# Designing an antibody Fv against a Lactobacillaceae HIRAN domain

A tyrosine at the foot of a small, glycine-rich loop marked this site on a HIRAN domain-containing protein from Lactobacillaceae. Every structure and binding verdict here came from computation, not experiment.

Target sequence: MPKLSENDPLALMREPNNEFDEHAISVYTTGGLKLGYLPRSNNLILSRLMDEGNLLFGKTKTFHWDGKRLYLVVKVYMRA

Starting Fv: VH: QVQLVQSGAEVKKPGASVKVSCKASGYTFTDRAIHWVRQAPGQGLEWMGWINPDSGVTNFAQIFQGRVTLTRDTSISTAYMDLNRLKSDDTAVYYCARRLYDEDNPLPSGLDVWGAGTTVTVSS VL: DIQMTQSPSSLSASVGDRVTITCQASQDVNDYVNWYQQQPGKAPKLLIYDTSTLHTGVPSRFSGSGSGTDFTFTISSLQPEDIGTYYCQQTFSIPTFGGGTKLEIK

Numbering runs sequentially along each chain, without an antibody numbering scheme. The tyrosine was target Y28, followed by the loop from T29 to K34. Each candidate was built on and compared with the reference, the best design up to that point.

## 1. Heavy-chain V57R and light-chain D50T

Next to the reference, this variant was predicted to bind far worse, and it could not be placed reliably. Heavy-chain V57 in CDR-H2 had rested against target M13 and Y28, while light-chain D50 in CDR-L2 had formed a salt bridge with target K3. Crowding by arginine or loss of the charge pair could have been responsible.

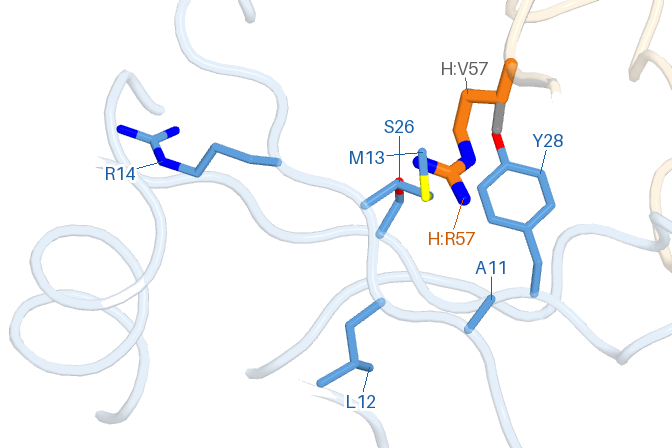
Heavy-chain V57R overlaid on the reference pose near target M13 and Y28, with the old side chain gray, the new one orange and target residues blue. The close-ups each come from a single predicted structure, whose polar contacts are dashed; the description keeps to bonds found in a majority of the models.

## 2. Heavy-chain A33L and L107S

With these edits in place, modelled engagement was far worse, with no dependable pose. Heavy-chain A33 in CDR-H1 had sat against target G32, and heavy-chain L107 in CDR-H3 against target F63. Leucine may have been too large beside the glycine loop, or serine too small and polar for a hydrophobic contact.

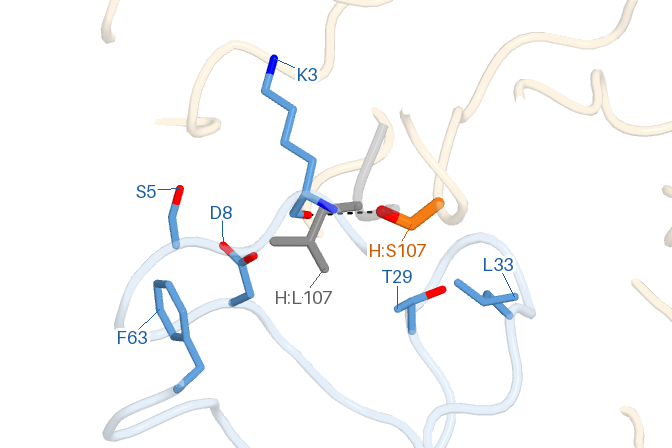
Heavy-chain L107S with target K3, L33 and F63.

## 3. Heavy-chain E103I

With this edit, the Fv was expected to bind far less avidly, and its position became uncertain. Heavy-chain E103 had hydrogen-bonded to target W65 through its backbone, which isoleucine retains, so the contacts did not explain the result. A β-branched side chain may have disturbed the shape of CDR-H3.

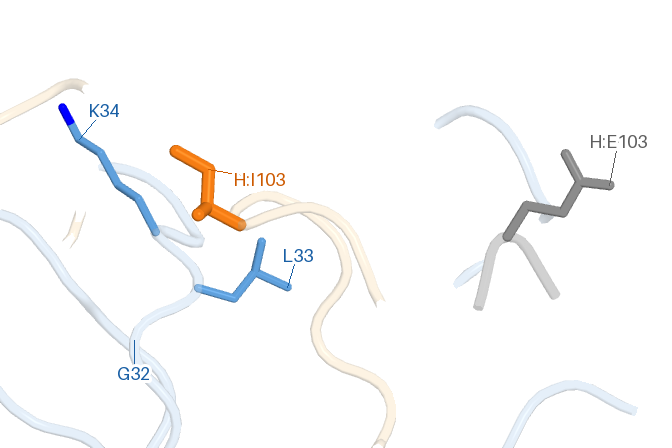
Heavy-chain E103I overlaid on the reference pose near target G32, L33 and K34.

## 4. Heavy-chain D104H and light-chain N30W

Predicted binding fell far below the reference, and no convincing complex emerged. Heavy-chain D104 had only grazed target M1, P2 and W65. Light-chain N30 in CDR-L1 had hydrogen-bonded to target D8 and, through its backbone, to K3. Tryptophan was plausibly too bulky for this polar spot, though the edits were not separated.

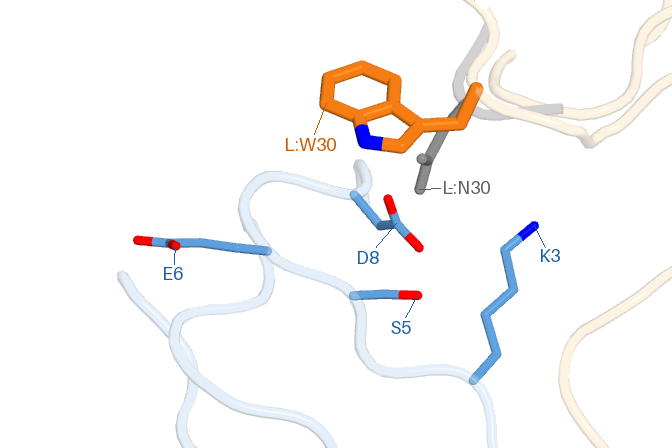
Light-chain N30W overlaid on the reference pose near target K3, S5 and D8.

## 5. Heavy-chain W50N and N52A

With this pair in place, the target was engaged far more poorly in the prediction, leaving no trustworthy pose. Heavy-chain W50 had covered target Y28 and T30 to G32, donating a hydrogen bond to the T30 backbone. Heavy-chain N52 had touched target Y28 and bonded to the G32 backbone. Glycines expose their backbone to flat rings and polar groups, and shrinking both residues probably removed that fit.

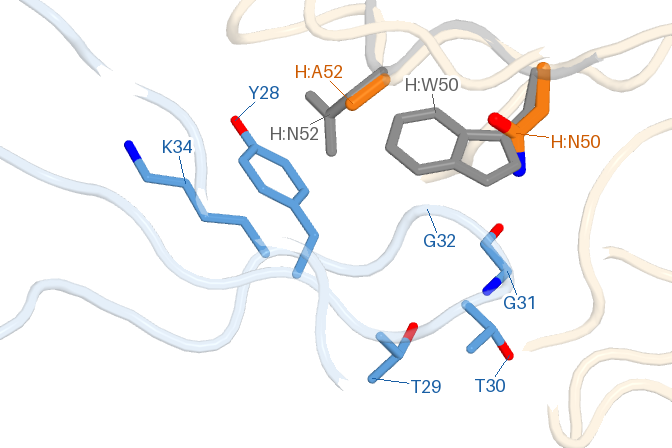
Heavy-chain W50N and N52A overlaid on the reference pose beside target Y28, T30, G31 and G32.

## 6. Heavy-chain N105R and light-chain T91H

The Fv was predicted to hold the target far less avidly, in no well-defined orientation. Heavy-chain N105 had brushed target K3 and W65, and the backbone of light-chain T91 in CDR-L3 had bonded to target T30. Arginine might have repelled the lysine, or histidine might have displaced that backbone.

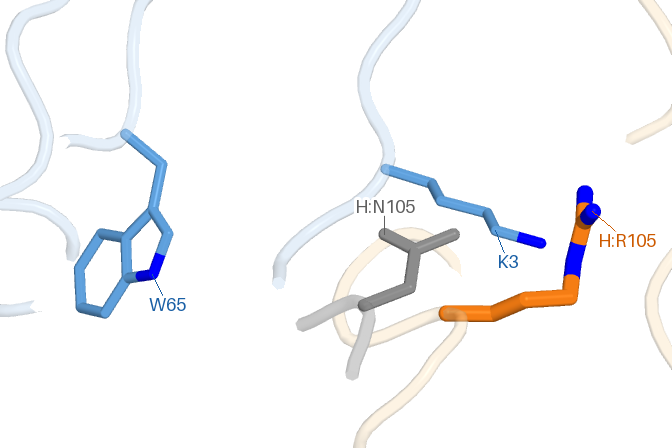
Heavy-chain N105R with target K3 and W65.

## 7. Heavy-chain T58H and P106G

Next to the reference, this variant bound far worse in the model, and its placement was unreliable. Heavy-chain T58 had made only marginal contact with target M13, whereas heavy-chain P106 had lain against target F63 and W65. Glycine removed a nonpolar ring and probably loosened CDR-H3, although the histidine may also have contributed.

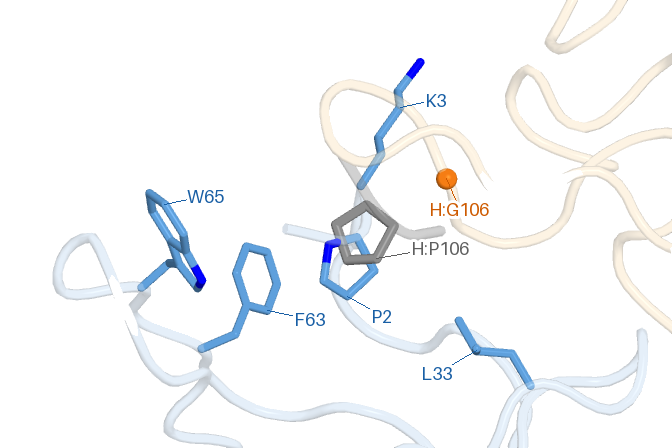
Heavy-chain P106G with target F63 and W65.

## 8. Heavy-chain N52D and light-chain F92Y

With these edits in place, predicted engagement improved, and the candidate became the reference. Heavy-chain D52 stayed against target Y28 and traded the bond to the G32 backbone for one to Y28, whose hydroxyl suits a carboxylate. Light-chain Y92 kept an aromatic ring on target D8 and P9 and added a backbone hydrogen bond to T30.

Elsewhere, heavy-chain N59 reached target M13, heavy-chain L107 reached target P2, and heavy-chain D104 bonded to the target M1 backbone. Heavy-chain E103 and P106 lost their earlier contacts. Neither edit could be credited alone.

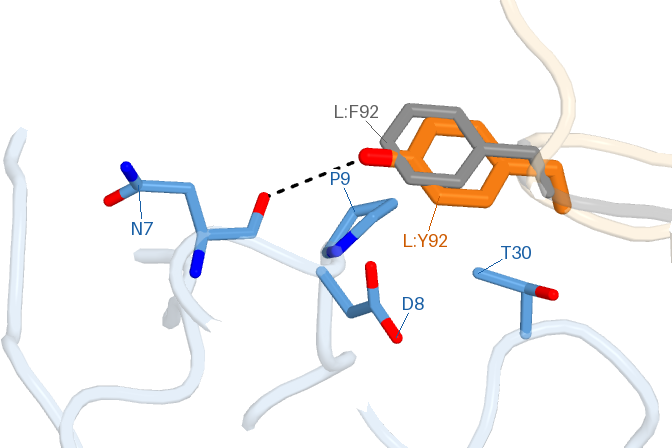
Light-chain F92Y with target D8, P9 and T30.

## 9. Heavy-chain S55M and light-chain Y92V

With this pair, expected avidity for the target dropped sharply. Heavy-chain S55 had hydrogen-bonded to target Y28, while methionine instead leaned on target K34. Light-chain V92 kept target P9 but lost D8 and the bond to T30. Small contacts shifted elsewhere too. Valine probably covered too little of the surface the ring had occupied, though the methionine's share was unknown.

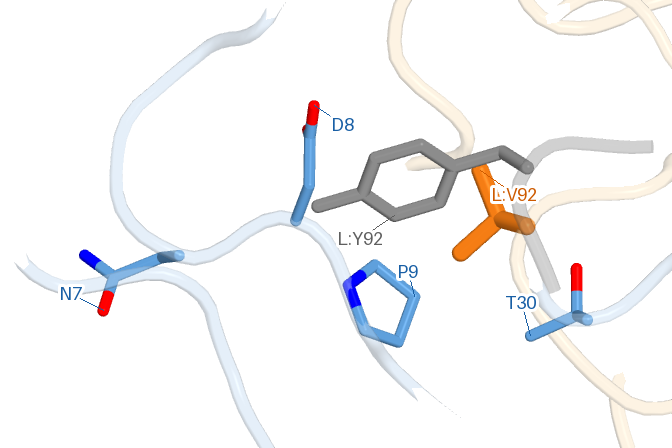
Light-chain Y92V with target D8, P9 and T30.

## 10. Heavy-chain S55R and L107F

This variant was predicted to bind better than the reference and replaced it. Heavy-chain R55 gave up serine's bond to target Y28 but formed salt bridges with E15 and E19, despite lying against the like-charged K34. Heavy-chain L107 had touched target P2 and L4, and phenylalanine extended this to L33, L35, W65 and L70, apparently filling a hydrophobic hollow. Heavy-chain P106 regained target W65, while heavy-chain D104 lost its bond to target M1. Either edit, or both, could have driven the gain.

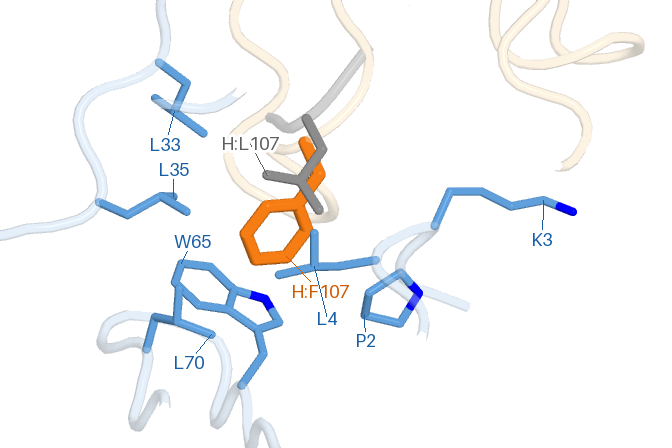
Heavy-chain L107F with target P2, L4, L33, L35, W65 and L70.

## 11. Light-chain Y92Q and S93K

With these edits in place, modelled engagement was worse than the reference's. Light-chain Q92 only skimmed target D8, P9 and T30, where tyrosine had made firm contact. Light-chain K93 preserved serine's backbone bond to target T30. The missing ring was therefore the likelier cause, consistent with the valine candidate.

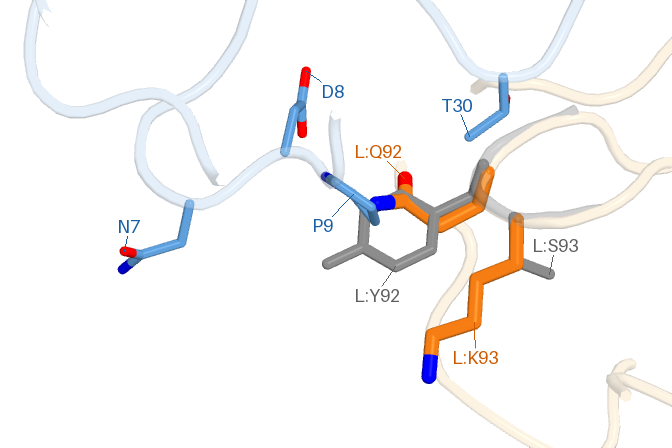
Light-chain Y92Q and S93K with target D8, P9 and T30.

## 12. Heavy-chain V57R

With this edit alone, the Fv was expected to bind far less avidly, and no credible pose remained. Heavy-chain V57 had fitted against target M13, E15 and Y28. Even with a glutamate nearby, a long, charged side chain seemed unsuited to this largely nonpolar spot. It may also have sufficed to cause the first candidate's loss.

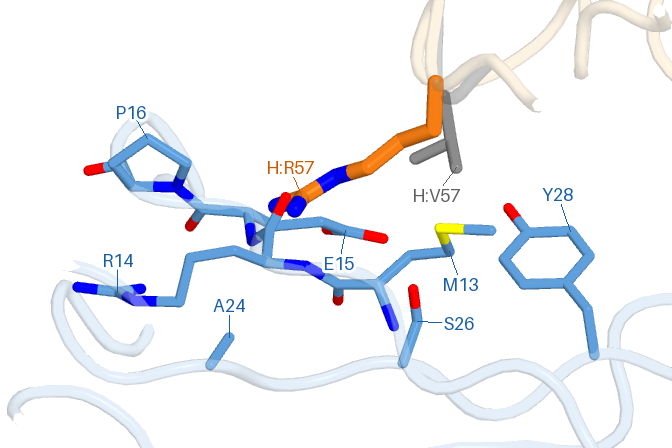
Heavy-chain V57R overlaid on the reference pose near target M13, E15 and Y28.

## 13. Heavy-chain R32Q

Next to the reference, this variant was computed to bind better, and it was carried forward. Neither residue at this CDR-H1 position touched the target consistently, so contacts offered no explanation. An indirect effect on charge or loop shape was possible.

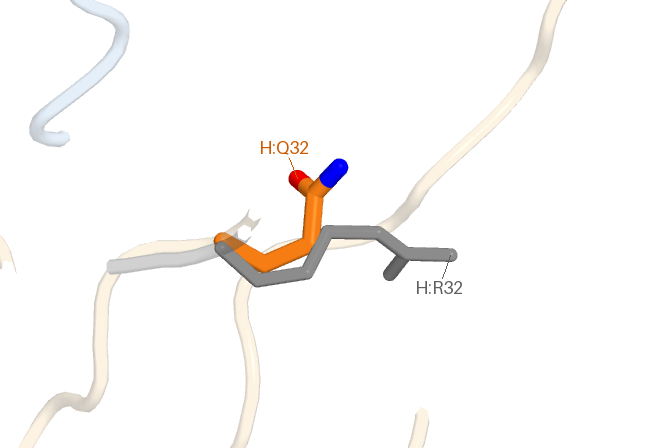
Heavy-chain R32Q, with no target residue close enough to draw.

## 14. Heavy-chain T58S and P108T

With both edits in place, the target was predicted to be engaged about as well as by the reference, which was retained. Heavy-chain position 58 still just grazed target M13, and heavy-chain position 108 stayed without a stable contact. Heavy-chain P106 and F107 lost target W65 as the proline picked up target P2, with little net effect.

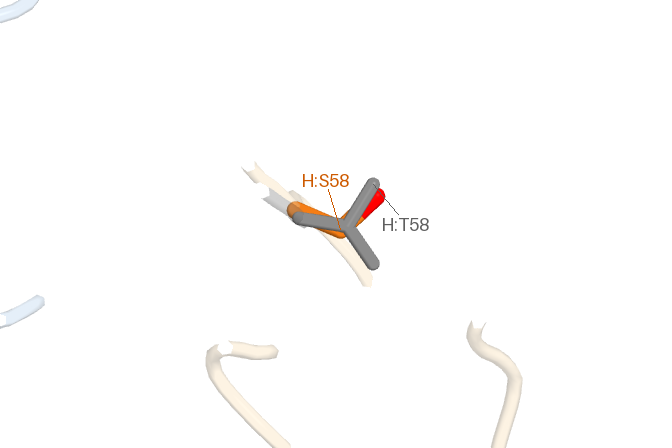
Heavy-chain T58S, with no target residue close enough to draw.

## 15. Light-chain I94L

With this edit, the Fv was expected to bind much as before, and the reference stood. Isoleucine had made no lasting contact and leucine only brushed target T30, as might be expected of a conservative swap at the rim.

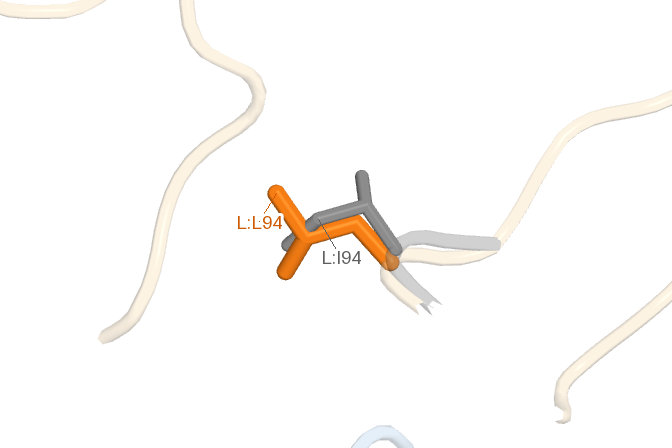
Light-chain I94L, with no target residue close enough to draw.

## The resulting design and what the target favored

The best design was candidate 13, carrying heavy-chain R32Q, N52D, S55R and L107F with light-chain F92Y. It was predicted to bind far better than the starting Fv, with a confidently modelled interface.

Final Fv: VH: QVQLVQSGAEVKKPGASVKVSCKASGYTFTDQAIHWVRQAPGQGLEWMGWIDPDRGVTNFAQIFQGRVTLTRDTSISTAYMDLNRLKSDDTAVYYCARRLYDEDNPFPSGLDVWGAGTTVTVSS VL: DIQMTQSPSSLSASVGDRVTITCQASQDVNDYVNWYQQQPGKAPKLLIYDTSTLHTGVPSRFSGSGSGTDFTFTISSLQPEDIGTYYCQQTYSIPTFGGGTKLEIK

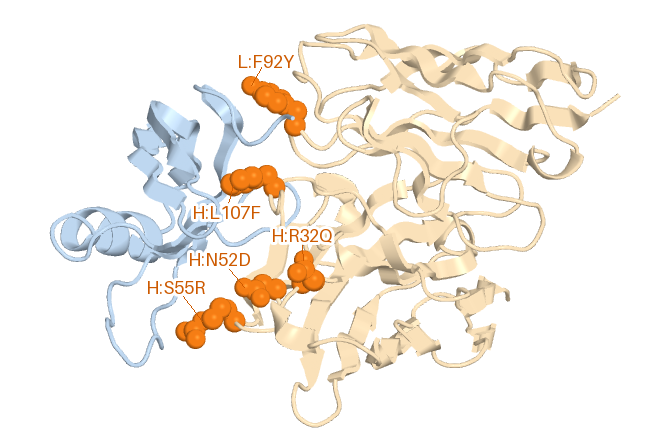
The whole final complex, with the target pale blue, the binder pale orange and side chains differing from the start as orange spheres.

The predictions favored a close fit around the target's glycine loop, provided by small heavy-chain A33, the ring of W50 and a hydrogen bond from H35. Around target Y28 and M13, they favored an acceptor at heavy-chain 52 and a compact nonpolar residue at 57, with arginine at 55 reaching target E15.

They also favored two aromatic anchors: heavy-chain F107 among target L4, L33, L35, W65 and L70, and light-chain Y92 on target D8 and P9. Light-chain N30 and Y32 supplied hydrogen bonds to target D8. Away from the interface, glutamine was preferred to arginine at heavy-chain 32.

The clearest edits to avoid were heavy-chain V57R and E103I, each of which sharply lowered predicted binding alone. Evidence from paired edits also argued, less firmly, against shrinking heavy-chain W50, P106 or position 107, removing the ring at light-chain 92, and adding bulk at heavy-chain 33 or light-chain 30 and 91.